The target is a sulfur carrier protein from Actinomycetes.

Target sequence: MIEIDVNGSALRLPEGAAVSTVVSALTGRAVTPEGTAEDGAPLGVAVAVDAVLVPRARWGSHRLGPGARVEVLTAAQGG

Starting minibinder sequence: DPEIRALQNEFAEKYNLLKKVSKERGFYGKGKRAAELANKTMKKKFNLALRAGDKERALRVLEMFIAILEQYIAA

Folding the sequences together gives this model.
Amino acid sequence: MIEIDVNGSALRLPEGAAVSTVVSALTGRAVTPEGTAEDGAPLGVAVAVDAVLVPRARWGSHRLGPGARVEVLTAAQGG
Amino acid sequence: DPEIRALQNEFAEKYNLLKKVSKERGFYGKGKRAAELANKTMKKKFNLALRAGDKERALRVLEMFIAILEQYIAA
């Protein structure tokens, strides 16, 4: 298990987890390697790792290391 | 600030484009609602970053919400 920071909170993930794993954990939806929900609907999510935007196409291949600082923004959350 | 202004203009373009394409492609109400929620959320986070003096985060918020709008436009 590795520990990362997501929006200021700790999250534990299996070693070798990708950005798509974080998105799936936060949304509760299965996320394809192309960064889409399995039902084809847009997720409405953007991700930055260590202050660098990660394009949706790279969510499945961008692996996270211990202590990564991940920001996740969504249109669906209030505020 | 010309960097912020450029991204604000790009956000406005994508906002209007999402509303337009949602009408054209038959997800009209959903597309409009998504655009309006993105705008509201973006403005809240953007203004918080500016009040904190964090220009880098203010730019990043704009970039991230532009990317969100593009996901809906591409859908």

All structures and binding effects described here are computed estimates, which experiments would still have to confirm.

## Round 1: T41Q and Q71E

The variant modeled here carries T41Q in helix 2 and Q71E in helix 3, and it appears to bind better than the starting design.

Binder Q71 hydrogen-bonds to the backbone of target G44 and V45 and rests against target R56. Glutamate adds a salt bridge to that arginine, shifts the backbone bonds to target L43 and G44, and packs against P42 and L43. Meanwhile, binder Q41 settles onto target A75, which threonine only grazes. The charge pairing is a plausible source of the gain, but either edit could contribute. Both go into the template, the best design so far, on which the next edits are made.

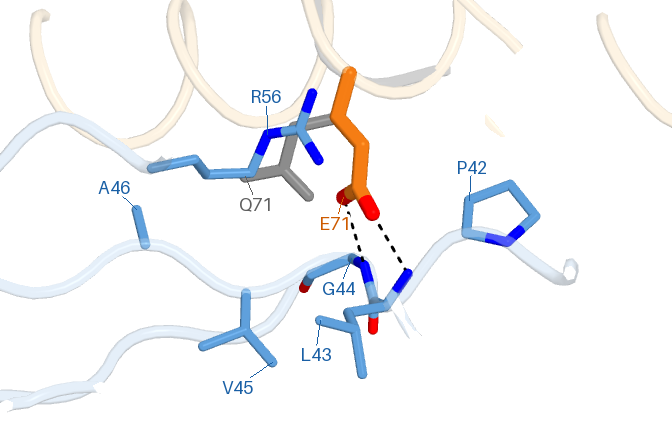
Q71E, with the old side chain in gray, the new one in orange, and target P42, L43, G44, V45, A46 and R56 in blue. Only one of the repeated predictions is pictured each time, with dashes for its possible hydrogen bonds; the text goes by what most predictions agree on, which may be fewer bonds.

## Round 2: M64Y and Y72E

Adding M64Y and Y72E, both in helix 3, should make binding far weaker than the template's.

Binder M64 lies on a nonpolar patch of the target formed by A46, V47, A48, L53 and L73, while binder Y72 covers target P42, G44 and A75. The variant cannot be placed reliably, so its contacts are unknown. A rigid ring may fit poorly where flexible methionine sits, and glutamate gives up a broad aromatic face at position 72. Neither edit is kept.

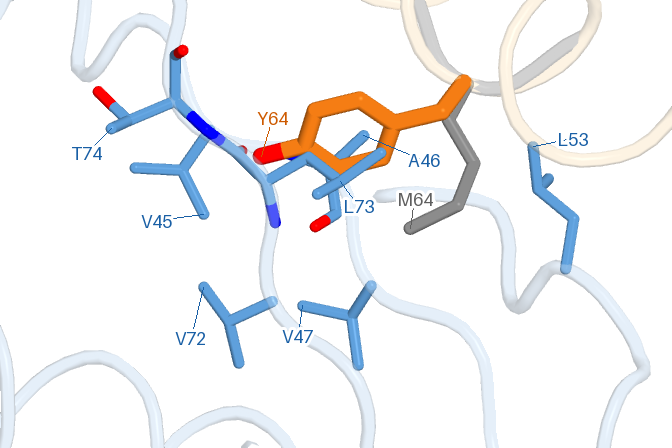
M64Y, overlaid on the template's pose, near target A46, V47, L53 and L73.

## Round 3: R57K and M64W

With R57K and M64W in helix 3, binding is expected to fall sharply relative to the template.

Binder R57 forms a salt bridge with target E71. Lysine preserves the charge with a shorter reach, whereas tryptophan brings much more bulk to the nonpolar patch under binder M64. No dependable binding arrangement emerges. Chemistry makes tryptophan the likelier culprit, though this pair alone cannot show it. The template stands.

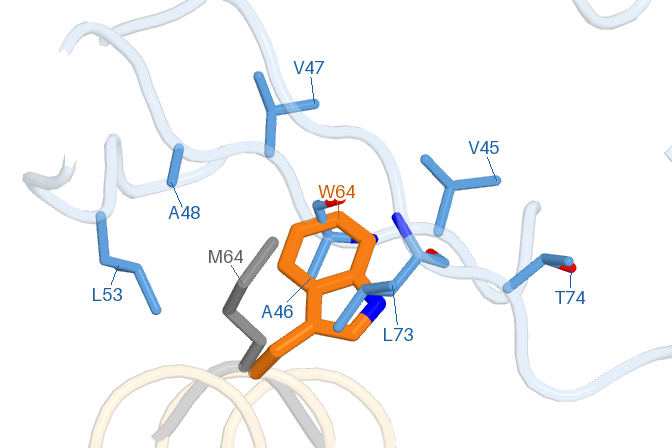
M64W, overlaid on the template's pose, with target A46, V47, A48, L53 and L73.

## Round 4: L37S

L37S versus the template is roughly a tie in predicted binding.

In helix 2, binder L37 only brushes target A75, and serine hydrogen-bonds to that residue's backbone. Elsewhere, the binder's own A75 gains contact with target P42, while binder R60 loses contact with target A48. These changes may cancel, and an exposed hydrogen bond often earns little because it replaces bonds to water. The template keeps its leucine.

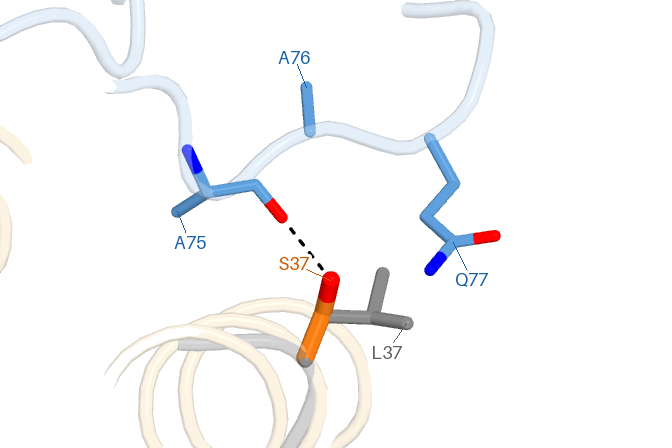
L37S beside target A75, A76 and Q77.

## Round 5: M64W

Evaluated alone, M64W gives a binder predicted to bind far more weakly than the template.

Methionine's fit against the target's strands, at A46, V47, A48 and L73, gives way to a complex with no trustworthy geometry. The large indole ring probably cannot be accommodated there. This edit is enough to account for the loss in round 3, leaving the effect of R57K unknown. M64 stays.

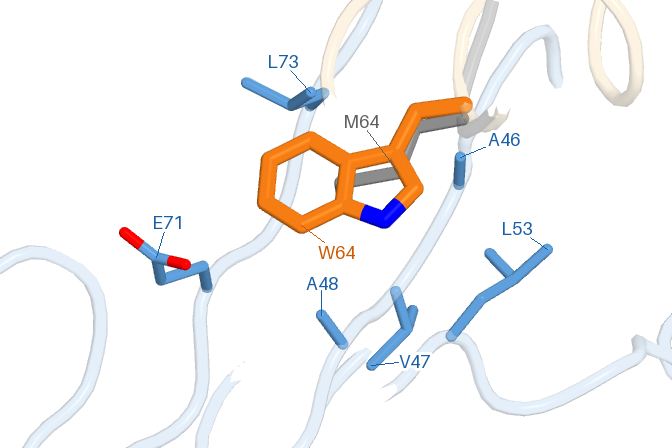
M64W among target A46, V47, A48, L53, E71 and L73.

## Round 6: Q41E and V61I

This model combines Q41E in helix 2 with V61I in helix 3, and binding appears essentially unaffected.

Binder Q41 leans on target A75, whereas glutamate merely skims target T74. At binder position 61, valine and isoleucine alike hardly reach target L73. Binder F65 also loses its contact with target T74. Both edited positions seem peripheral enough to tolerate these side chains, although opposing effects could be hidden. Neither edit is carried forward.

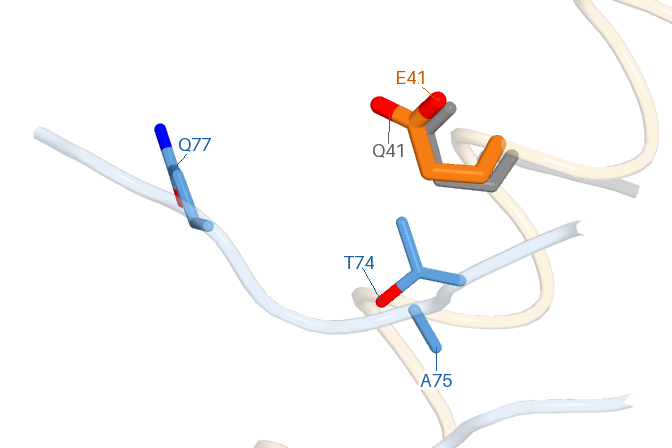
Q41E next to target T74, A75 and Q77.

## Round 7: M64E and I68E

Putting M64E and I68E into helix 3 should weaken binding greatly.

Binder I68 sits one helical turn from M64 and covers target G44, V45, A46 and T74. With glutamate at both positions, the binder adopts a different pose: E64 has no lasting partner, and E68 touches target P55. The likely reason is the cost of burying negative charges against a largely nonpolar surface. The template is unchanged.

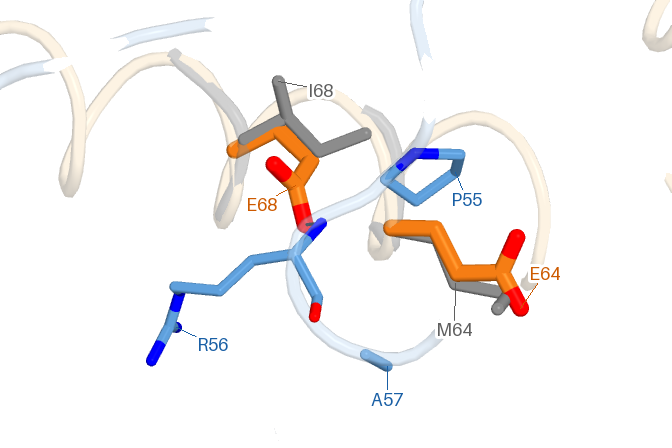
I68E and M64E, with the template overlaid on the variant's pose, near target P55, R56 and A57.

## Round 8: A38L

Once A38L is made in helix 2, binding is expected to decrease relative to the template.

Binder A38 scarcely meets target A75, and leucine packs against it. Binder A75 gains contact with target P42, and binder F65 loses target T74. Those same side effects accompany the tie in round 6, so the contacts do not readily explain this decline. Added packing alone is no assurance of improvement, and alanine is retained.

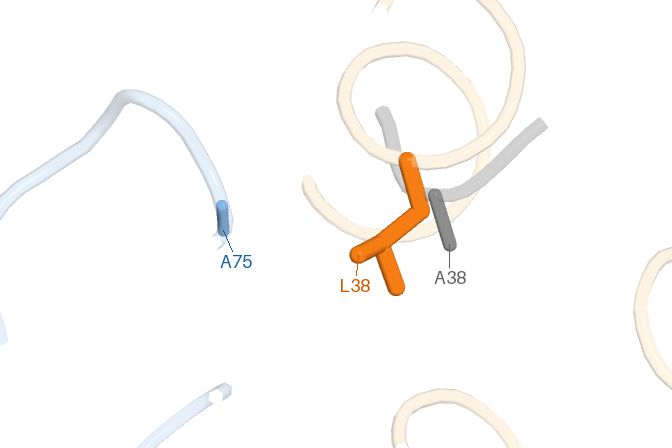
A38L beside target A75.

## Round 9: R57N and I68L

Comparing the helix 3 pair R57N and I68L with the template gives a large predicted advantage to the template.

Asparagine lacks the charge that binder R57 uses to pair with target E71. Leucine is nonpolar like binder I68, but branches farther from the backbone and may fit differently over target G44, V45 and A46. The variant's placement is uncertain, and the loss could reflect charge, shape or both. Both edits are dropped.

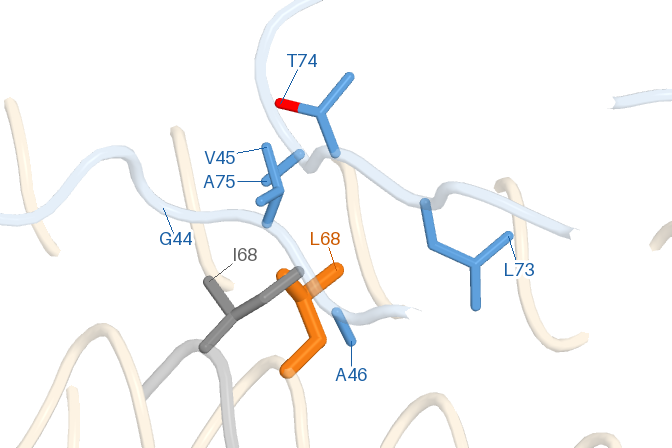
I68L with target G44, V45, A46, L73, T74 and A75.

## Round 10: M64V and I68N

M64V and I68N are evaluated together, and the computed binding is much weaker than the template's.

Valine is nonpolar but may be too short to span the target from A46 to L53 and L73 as binder M64 does. Asparagine puts a polar amide where binder I68 offers hydrocarbon. With no convincing pose, neither explanation can be checked against contacts, and the template remains as it is.

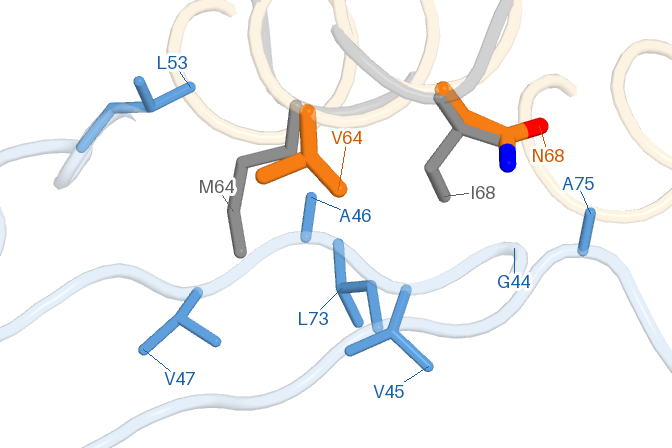
M64V and I68N, overlaid on the template's pose, near target G44, V45, A46, L53 and L73.

## Round 11: K45H

The edit modeled here is K45H in helix 2, and it appears to enhance binding.

Both lysine and histidine rest on L73, in a strand of the target, so the unchanged partner does not explain the gain. A compact, mostly uncharged ring may suit a leucine surface better than a flexible, charged chain does. H45 joins the template.

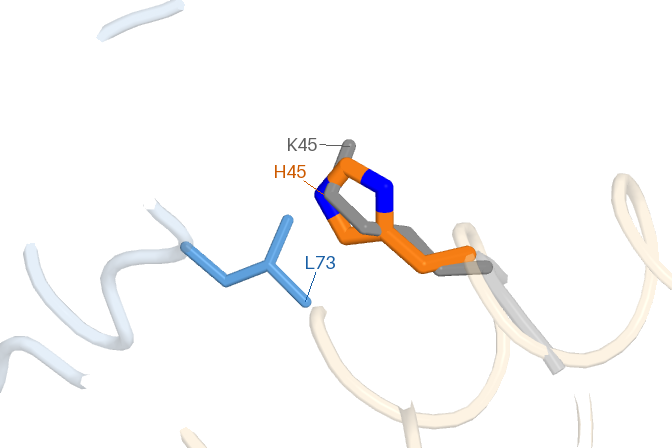
K45H beside target L73.

## Round 12: E71A

Introducing E71A into the binder's helix 3 should make binding weaker.

Alanine still touches target R56 but cannot form the salt bridge. It also loses the hydrogen bonds to the backbone of target L43 and G44, and the packing against P42 and L43. This single edit supports a real contribution from the glutamate in the model, without showing which interaction matters most. The binder keeps E71.

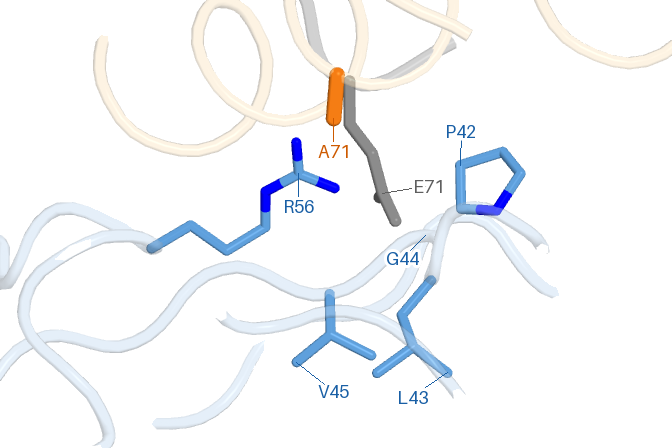
Binder edit E71A with target P42, L43, G44, V45 and R56.

## Round 13: L37S and A75N

With L37S in helix 2 and A75N at the binder's C-terminus, binding is expected to increase relative to the template.

In this template, binder L37 lies against target Q77. Serine instead hydrogen-bonds to the backbone of target A75 and Q77, a sensible role for a small hydroxyl beside a loop. Binder N75 contacts target P42, as alanine does. L37S alone gives a tie in round 4, but on a template lacking H45, so the gain could come from asparagine, from serine in its new setting, or from both. Both enter the template.

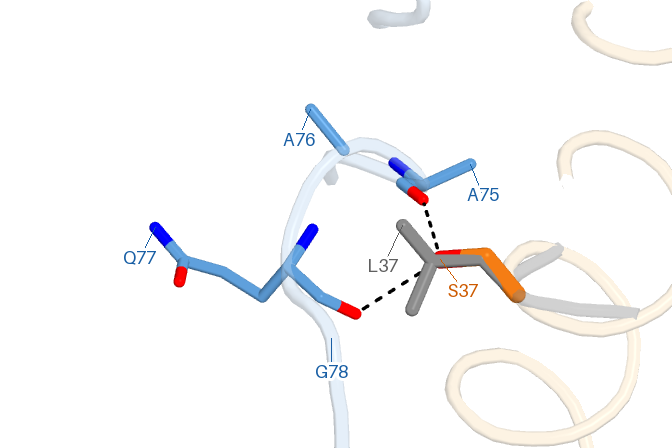
L37S alongside target A75, A76, Q77 and G78.

## Round 14: R60Y and E71L

Setting R60Y and E71L, both in the binder's helix 3, against the template, the prediction strongly favors the template.

Binder R60 touches target A51 and forms a salt bridge with target E71, while the binder's own E71 pairs with target R56. The edits remove both binder charges, and leucine's side chain cannot hydrogen-bond to the target backbone at L43 and G44. The model settles on no clear complex. Lost polar anchoring is a reasonable explanation, though tyrosine's bulk may also matter. Neither edit is adopted.

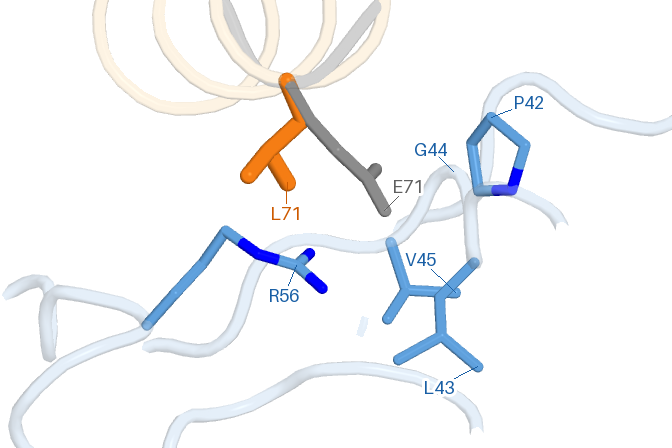
Binder edit E71L, overlaid on the template's pose, near target P42, L43, G44, V45 and R56.

## Round 15: M64E and I68G

On evaluation, the variant with M64E and I68G is predicted to bind much less strongly than the template.

Glutamate brings charge to the nonpolar patch under binder M64. Glycine removes the side chain covering target G44, V45, A46, T74 and A75, and it may also destabilize helix 3. Either could explain why the binder finds no well-defined position. The template keeps M64 and I68.

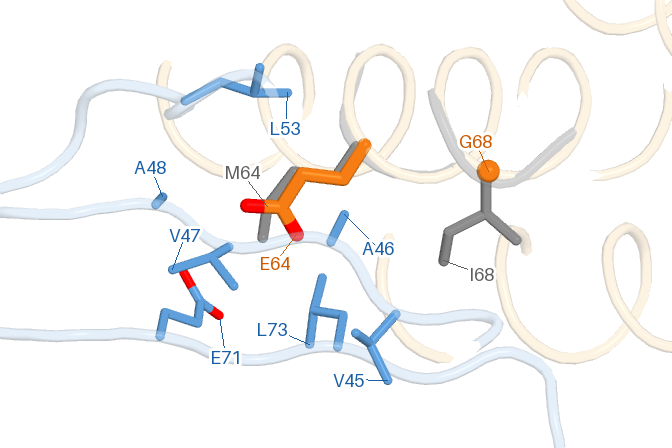
M64E and I68G, overlaid on the template's pose, with target V45, A46, V47, A48, L53 and L73.

## Round 16: K40L and Q41Y

Modeled together in helix 2, K40L and Q41Y appear to impair binding.

Binder position 40 makes no persistent target contact as either lysine or leucine. Tyrosine at 41 keeps glutamine's contact with target A75 and extends to A76, so the contacts offer no clear reason for the loss. The ring may crowd the target loop, or leucine may affect the binder itself. Both edits are set aside.

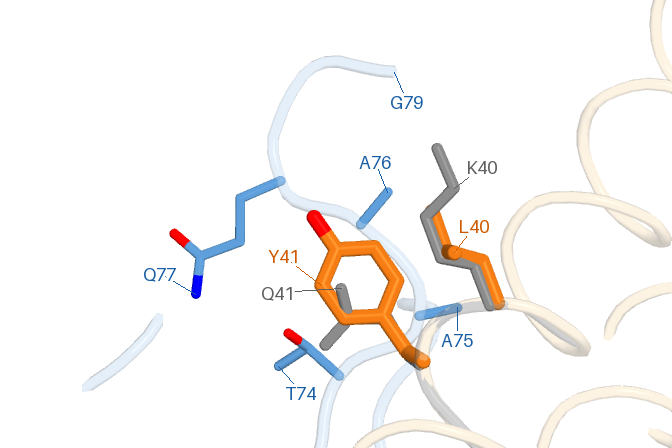
Q41Y and K40L with target T74, A75, A76, Q77 and G79.

## What this target wants from a binder

The best design overall is the template from round 13. It carries L37S, T41Q, K45H, Q71E and A75N, has a confidently modeled interface, and is predicted to bind far better than the starting design.

Final sequence: DPEIRALQNEFAEKYNLLKKVSKERGFYGKGKRAAESANKQMKKHFNLALRAGDKERALRVLEMFIAILEEYIAN

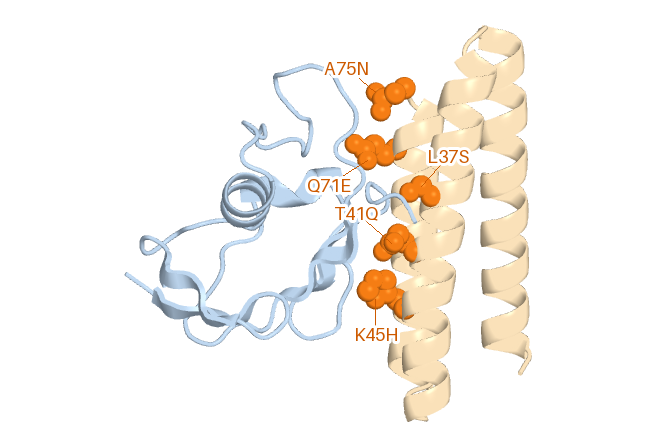
The whole final complex, with the target in pale blue, the binder in pale orange, and side chains that differ from the start as orange spheres.

The predictions favor a nonpolar face on helix 3, with M64 and I68 over the target's strands and F65 and Y72 extending the contact. Methionine is preferred at 64 and isoleucine at 68. Every variant altering either fares far worse, although only M64W is tested alone.

Around this core, the predictions favor complementary charges. Binder E71 pairs with target R56 and bonds to the neighboring loop backbone, while binder R57 and R60 pair with target E71. Evidence for the arginines is less direct, since each changes only alongside another edit.

On helix 2, the favored residues are histidine at 45, against target L73, and the polar S37 and Q41 beside the target loop from A75 to Q77. The benefit with S37 appears only in a design that also has H45 and N75. The predictions argue against bulky rings, charges or shortened side chains in the core at 64 and 68, against removing the flanking salt bridges, and against enlarging residues along helix 2 simply to add contact.